The starting design is a 69-residue minibinder that rests two helices against its target, a DUF5615 domain-containing protein, and pairs a short strand with one of the target's own. All structures and outcomes here come from prediction, and none from experiment.

Target sequence: MKFLLDANLSPETADFLRRLFFDAKSLIEMGLGGLDDEEVIRLARKEGRAVITFDLDFGEIFYFSDPRQRGGAIVLRLEDQRVENVNAVLEAFLDRWKSKKNLKTLGRKLIILEQDRFRIIS

Starting design: MSARERFRRRLIRELRTAELPAEIRAFYESLVRIPSPEELGREFFYTLVDNPALARRFSLNGLEDAAAQ

Predicted starting complex, target first:
Amino acid sequence: MKFLLDANLSPETADFLRRLFFDAKSLIEMGLGGLDDEEVIRLARKEGRAVITFDLDFGEIFYFSDPRQRGGAIVLRLEDQRVENVNAVLEAFLDRWKSKKNLKTLGRKLIILEQDRFRIIS
Amino acid sequence: MSARERFRRRLIRELRTAELPAEIRAFYESLVRIPSPEELGREFFYTLVDNPALARRFSLNGLEDAAAQ
Repeated sequence: MKFLLDANLSPETADFLRRLFFDAKSLIEMGLGGLDDEEVIRLARKEGRAVITFDLDFGEIFYFSDPRQRGGAIVLRLEDQRVENVNAVLEAFLDRWKSKKNLKTLGRKLIILEQDRFRIIS
Repeated sequence: MSARERFRRRLIRELRTAELPAEIRAFYESLVRIPSPEELGREFFYTLVDNPALARRFSLNGLEDAAAQ
């Protein structure tokens, strides 16, 4: 799986995902923190990456975007936004996703990821 | 007109007509202040995410529930 981390996530989480053998890029690392949500969606689609973000507005924008012009996305709904918690929640989700779904990608799905549960929106 | 704009216009129109399902009326009555159209769209979208039966009533297909453990 390939990821694009929105500018509201720490680059440390991109490093963490890379240590788990995912291809992850951070908008902060790329110097692209100024992109708007639709630009982020298009960039992620062009590079075959699922977006990870804290931005709840992104979830609505993504859901109503053209499915042919988007990749997958993970919107984090977390009260504890410290890097350590974010990394743990992402690792647990990805481990479960790979194991239970036997999938190599999110496809074009929107995932609303919470501390102890997630929603799949397709 | 985009699907997002159509959704927001539908939401605003329903707020004005006051012919709402009880669950949706309870949502609007719980609001502390009148939100902007953008804030209202986001809040309502996530209300539907949290309430799949409401999502189906609003014709927002594709909302699924998968518990994480």

From the binder's first helix, Ala3, Arg4 and Phe7 gather around target Phe64, while Arg4 and Arg8 form salt bridges with target Glu60. On the binder's third helix, Phe45 lies against target Gly59, Glu60, Tyr63 and Leu110, and its neighbours Tyr46 and Val49 cover the adjoining surface. Charge pairs flank this patch: binder Arg42 meets target Asp57, and binder Asp50 meets target Arg77. Near the end of the chain, binder Glu64 makes a backbone hydrogen bond with target Ile120.

## Mutant 1: Y46R

Problem: What happens when arginine replaces Tyr46 on the binder's third helix?

Solution: Y46R is predicted to bind worse than the starting design. The tyrosine lies against target Leu56, Arg77 and Ile112 and hydrogen-bonds to the Leu56 backbone. The mutant cannot be placed reliably, but losing the ring and bringing a positive charge near target Arg77 are plausible costs.

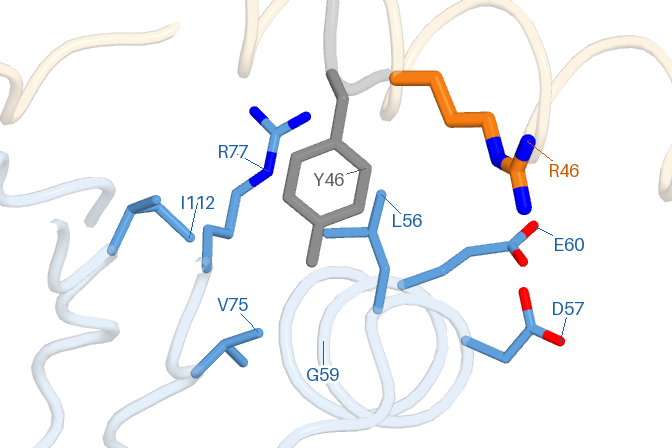
Y46R, with the old side chain in gray, the new one in orange, and target residues including Leu56, Arg77 and Ile112 in blue. In every panel, a dashed line is a polar contact in that particular model; the text goes by what most predictions agree on, which may be fewer bonds.

## Mutant 2: V49Y

Problem: One turn along the helix, how does tyrosine compare with binder Val49?

Solution: Predicted binding is worse with V49Y. Valine rests against target Arg119, whereas the tyrosine version has no dependable placement. The site may lack room for a long aromatic side chain.

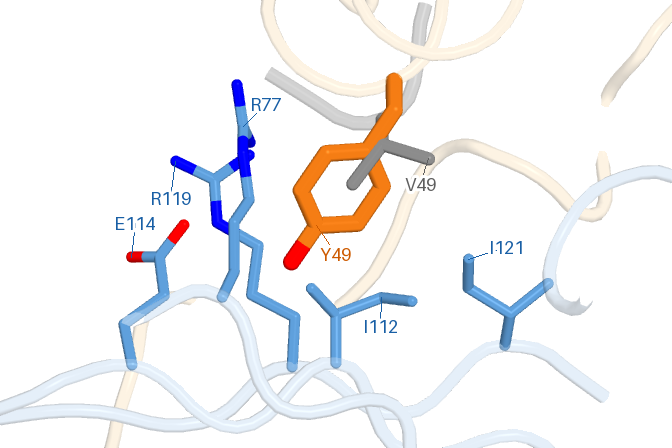
V49Y beside target residues including Ile112, Glu114 and Arg119.

## Mutant 3: F45H

Problem: What follows from exchanging the ring of binder Phe45 for that of histidine?

Solution: F45H is predicted to bind worse. Phenylalanine spans target Gly59, Glu60, Tyr63 and Leu110, and with histidine the binding arrangement becomes uncertain. A smaller, polar ring probably fills this space less well and is harder to remove from water.

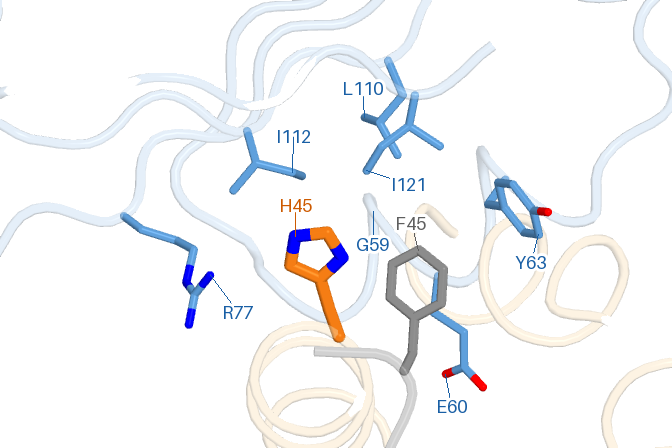
F45H among target residues including Gly59, Glu60, Tyr63 and Leu110.

## Mutant 4: L63G

Problem: How does the binder respond to glycine in place of Leu63 on its short strand?

Solution: With L63G it is predicted to bind worse. Leucine contacts target Ile121, and no trustworthy complex emerges without it. Glycine removes a hydrophobic side chain and makes the backbone more flexible, and either effect could be responsible.

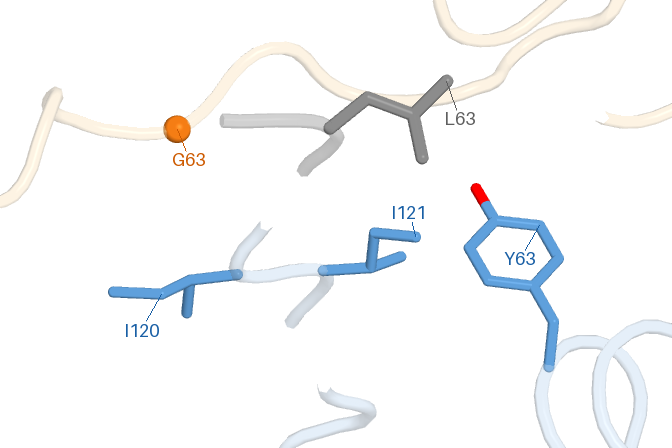
L63G near target Tyr63, Ile120 and Ile121.

## Mutant 5: R4I

Problem: On the binder's first helix, what does trading Arg4 for isoleucine do?

Solution: R4I gives worse predicted binding. Arginine both pairs with target Glu60 and lies along target Ile61 and Phe64. The mutant's position is unclear, but a short, branched hydrocarbon cannot form the salt bridge and may not reach the same surface.

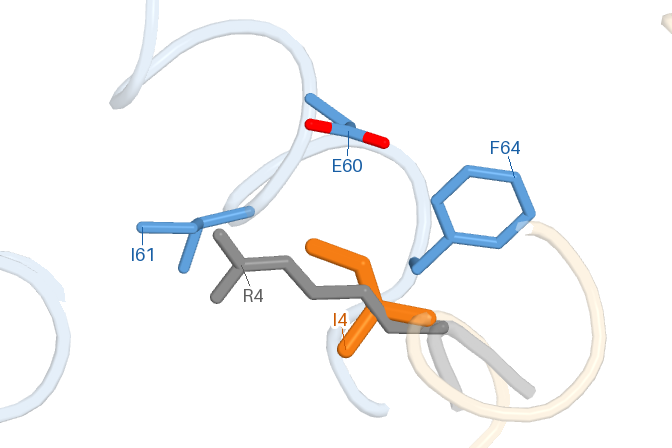
R4I with target Glu60, Ile61 and Phe64.

## Mutant 6: F45K

Problem: Back at binder Phe45, how does lysine fare?

Solution: F45K is predicted to bind worse, so the starting design remains the running best. The ring's contacts around target Tyr63 and Leu110 give way to an uncertain arrangement. Taken with histidine, this suggests that the site prefers a large nonpolar side chain, even with target Glu60 nearby.

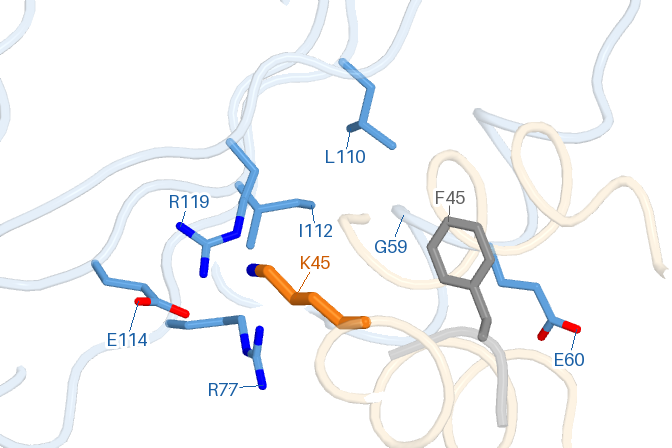
F45K among target residues including Gly59, Glu60 and Leu110.

## Mutant 7: E19P

Problem: Binder Glu19 sits in a loop. What is the effect of proline there?

Solution: E19P is predicted to bind far better and becomes the running best. Neither residue keeps a contact with the target, yet the binder settles differently. Its Phe44 now lies against target Tyr63 and Phe64, its Arg42 moves from target Leu56 and Asp57 onto Glu60, and its Arg8 loses the salt bridge to that glutamate.

Proline restricts the backbone, so it may shape the loop in a way that presents the helices more favorably. That is an inference, since no contact at the substituted position explains the gain.

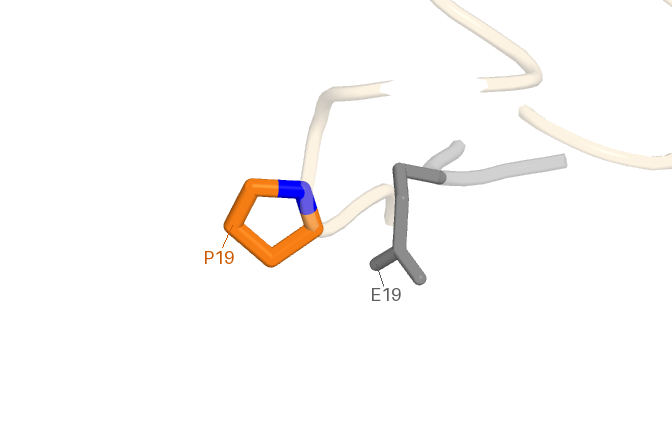
E19P, with no target residue close enough to be drawn.

## Mutant 8: R42N

Problem: With Pro19 carried forward, what does asparagine do in place of Arg42 on the binder's third helix?

Solution: R42N is predicted to bind worse than the running best. Arginine leans on target Glu60, which asparagine only grazes. The shorter, neutral side chain probably gives up both reach and attraction to this acidic part of the target.

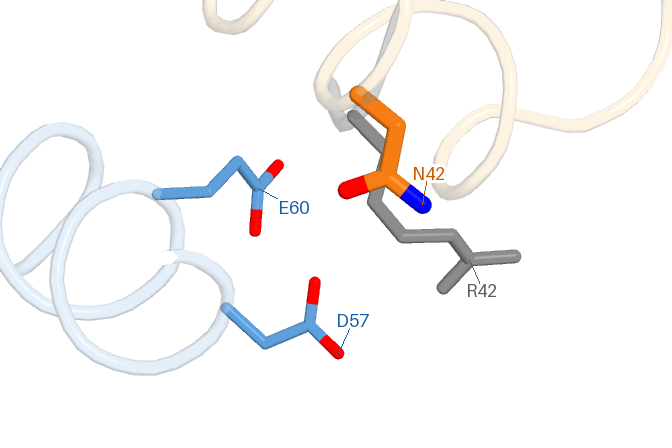
R42N beside target Asp57 and Glu60.

## Mutant 9: N51D

Problem: What comes of turning the binder's loop residue Asn51 into aspartate?

Solution: N51D leaves predicted binding about the same and is not kept. Neither side chain holds on to the target, which may be why the charge is tolerated. A salt bridge appears elsewhere, between binder Glu64 and target Lys101, without evident benefit.

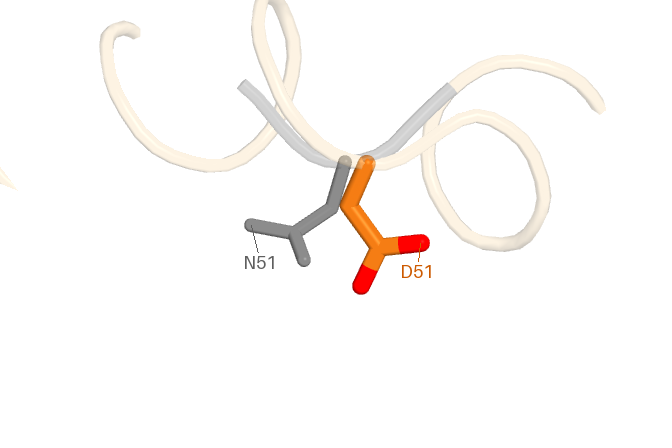
N51D, with no target residue within drawing range.

## Mutant 10: D65Q

Problem: How does neutral glutamine compare with Asp65 on the binder's strand?

Solution: D65Q is predicted to bind about as well, and the running best stands. The aspartate paired with target Arg119 in the starting design, but now only brushes target Arg117 and Phe118. Glutamine makes no lasting contact and the binder shifts, apparently with little to lose here.

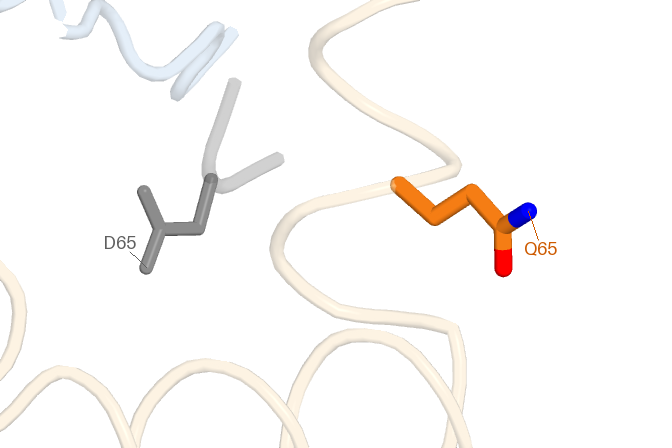
D65Q, with the old binder overlaid on the new pose.

## Mutant 11: G62S

Problem: Just before the strand, what happens if binder Gly62 becomes serine?

Solution: Predicted binding is essentially unchanged by G62S, so glycine stays. It lightly touches target Ile120, while serine skims target Phe118, Arg119 and Ile120. The loop seems to accept a small side chain without gaining a firm hold.

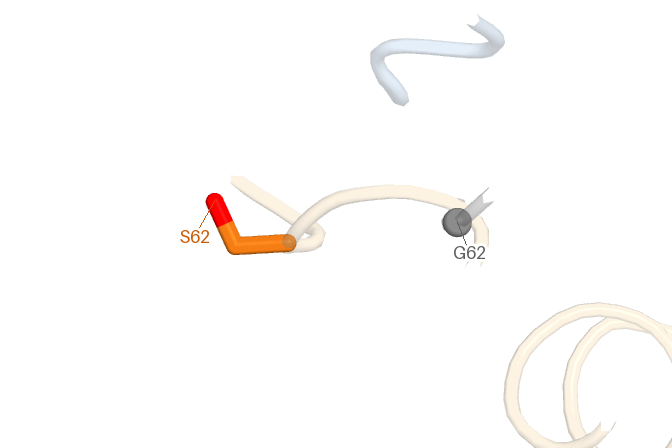
G62S, with the old binder superimposed on the new pose.

## Mutant 12: D65A

Problem: What if binder Asp65 is trimmed to alanine?

Solution: D65A is predicted to bind much like the running best and is not carried forward. The faint contacts with target Arg117 and Phe118 disappear as the binder repositions. Together with the glutamine result, this suggests that the acidic group contributes little in this design.

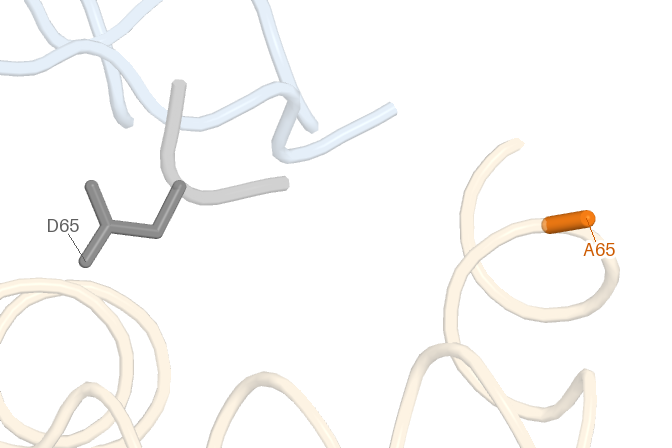
D65A, with no target residue near enough to show.

## Mutant 13: N61Q

Problem: What does lengthening the binder's loop residue Asn61 to glutamine do?

Solution: N61Q makes no real difference to predicted binding and is left behind. Asparagine has a glancing contact with target Ser122. The binder moves and glutamine finds no regular partner, so that contact is probably dispensable.

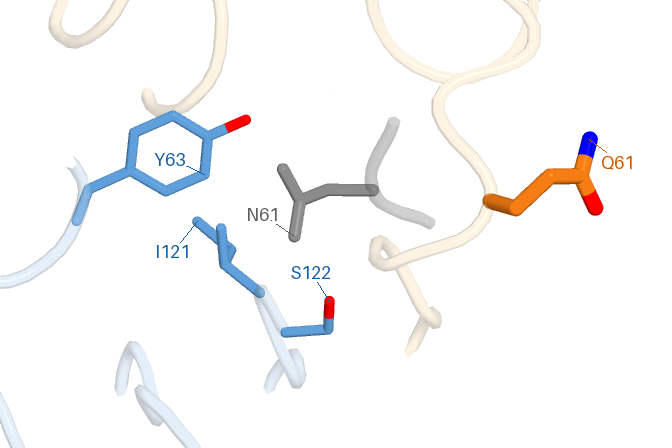
N61Q near target Tyr63, Ile121 and Ser122.

## Mutant 14: G41D

Problem: On the binder's third helix, how does aspartate fare in place of Gly41?

Solution: G41D is predicted to bind far worse. Glycine sits just within reach of target Glu60 and Phe64, and the mutant has no reliable position on the target. Aspartate probably adds bulk where the helix approaches closely, and its charge may also repel that glutamate.

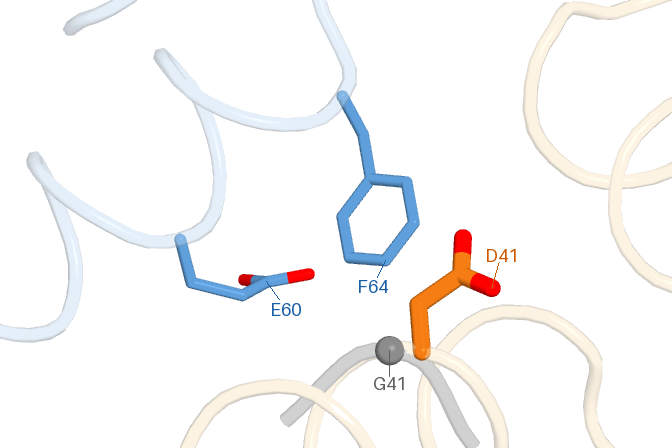
G41D beside target Glu60 and Phe64.

## Mutant 15: F44W

Problem: On the same helix, what follows from enlarging binder Phe44 to tryptophan?

Solution: F44W is predicted to bind better, and it joins E19P in the running best. Phenylalanine contacts target Tyr63 and Phe64. Tryptophan concentrates on Tyr63, lying against it and forming a hydrogen bond, and binder Leu48 now reaches the same tyrosine. The indole offers a broad face and an NH group that phenylalanine lacks, which likely suits a partner that is both aromatic and polar.

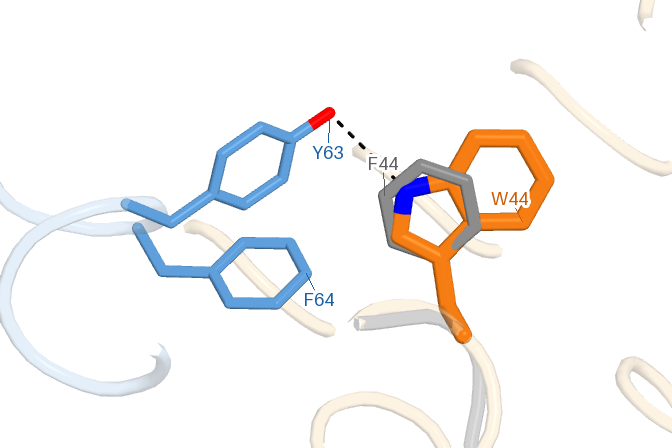
F44W with target Tyr63 and Phe64.

## Mutant 16: G41A

Problem: With Trp44 in place, what does alanine do at binder Gly41?

Solution: Predicted binding is far worse with G41A. Where glycine only skirts target Glu60 and Phe64, the new methyl group presses on Phe64. Binder Trp44 also gains contact with that ring, while binder Arg42 forms a salt bridge with target Asp57 and binder Tyr46 hydrogen-bonds to that aspartate's backbone. However, target Tyr63 loses both its hydrogen bond with binder Trp44 and its contact with binder Leu48.

Alanine is uncharged and usually favors helices, so size is the likeliest problem it shares with aspartate. Even a methyl group may disturb how this helix sits.

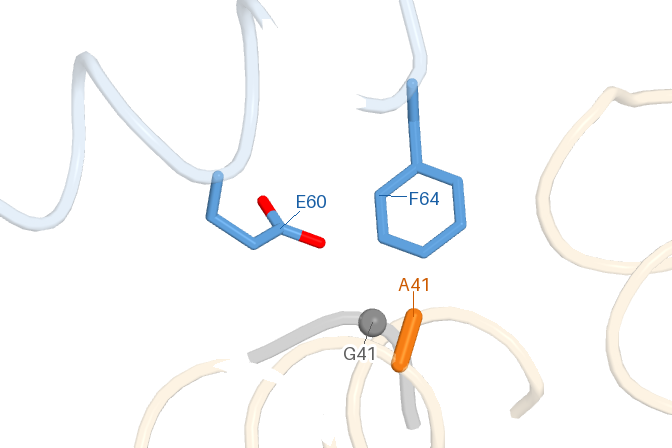
G41A next to target Glu60 and Phe64.

## Mutant 17: A66V

Problem: In the loop after the binder's strand, how does valine compare with Ala66?

Solution: A66V is predicted to bind worse. Alanine rests on target Phe118 and shares a backbone hydrogen bond with it. Valine reaches target Ala92, Phe93, Arg117 and Phe118, but the backbone bond moves to target Asp116. The altered pairing may cost more than the wider hydrophobic contact returns.

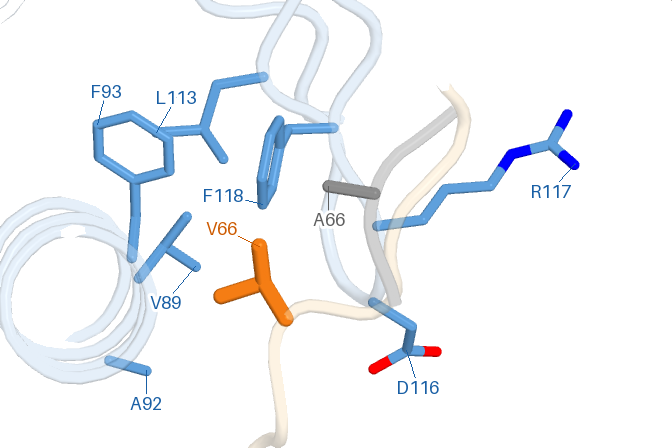
A66V among target residues including Ala92, Phe93, Asp116 and Phe118.

## Mutant 18: R56L

Problem: What happens when leucine replaces Arg56 on the binder's fourth helix?

Solution: The R56L mutant is predicted to bind far worse. Arginine lies near the like charge of target Arg117, yet removing it leaves no dependable complex. The contacts do not explain this result, though the arginine might support the binder's own fold.

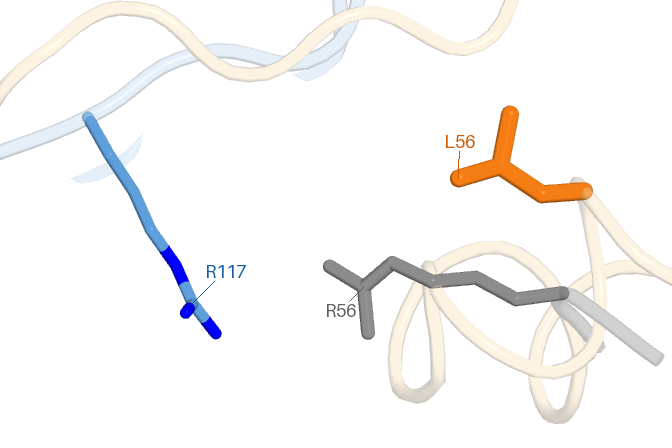
R56L near target Arg117.

## Mutant 19: E64L

Problem: On the binder's strand, what is the effect of changing Glu64 to leucine?

Solution: E64L makes predicted binding worse. The backbone hydrogen bond to target Ile120 is lost, the binder shifts, and leucine finds no stable contact. Binder Ala66 also loses its backbone bond and packing with target Phe118. Leucine has the same backbone groups as glutamate, so the side chain probably acts indirectly, by changing how the strand lies.

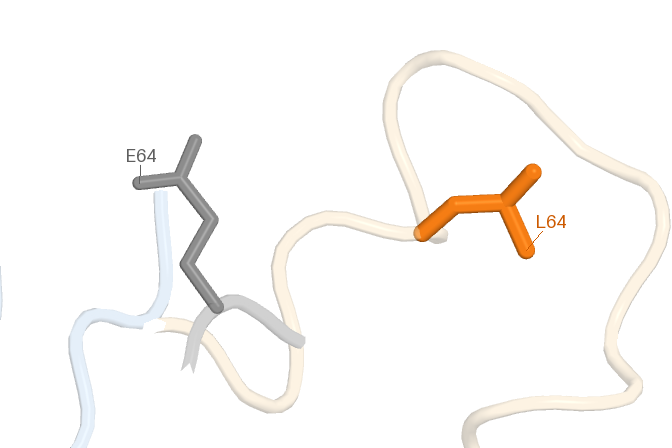
E64L, with the old binder overlaid on the new pose.

## The overall best and the target's preferences

The best design is E19P+F44W, which is predicted to bind far better than the starting design.

Final sequence: MSARERFRRRLIRELRTAPLPAEIRAFYESLVRIPSPEELGREWFYTLVDNPALARRFSLNGLEDAAAQ

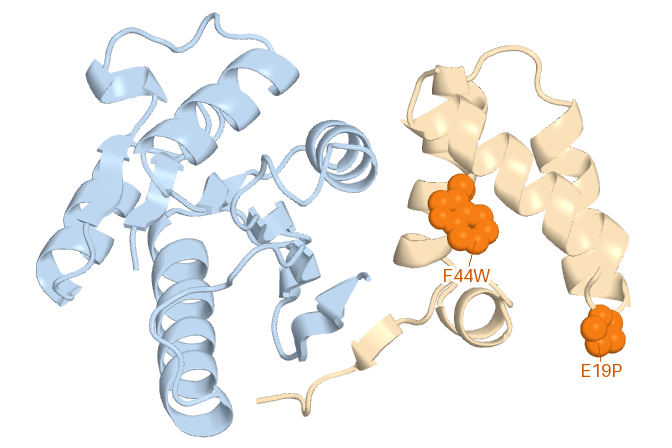
The whole final complex, with the target in pale blue, the binder in pale orange, and the side chains changed by E19P+F44W as orange spheres.

The predictions favor a binder that brings aromatic side chains to the target helix bearing Glu60, Tyr63 and Phe64. On the binder, that means a nonpolar ring at Phe45, a hydrogen-bonding ring at Trp44 supported by Leu48, and Tyr46 against target Leu56. Long, positive side chains are favored at binder Arg4 and Arg42, beside target Glu60. Close to these, small size appears to matter: binder Val49 is preferred to tyrosine, and both replacements for binder Gly41 carry a large predicted penalty.

The predictions also favor keeping the backbone pairing of binder Glu64 and Ala66 with target Ile120 and Phe118, along with hydrophobic binder Leu63 against target Ile121. Binder positions 51, 61, 62 and 65 tolerate the substitutions tried. Binder Pro19 and Arg56 are strongly favored although their own contacts do not show why.

In these models, the changes to avoid on the binder are polar or charged replacements for Phe45, arginine at position 46, added bulk at positions 41, 49 and 66, loss of the arginines at positions 4, 42 and 56, and substitutions that loosen or displace the paired strand.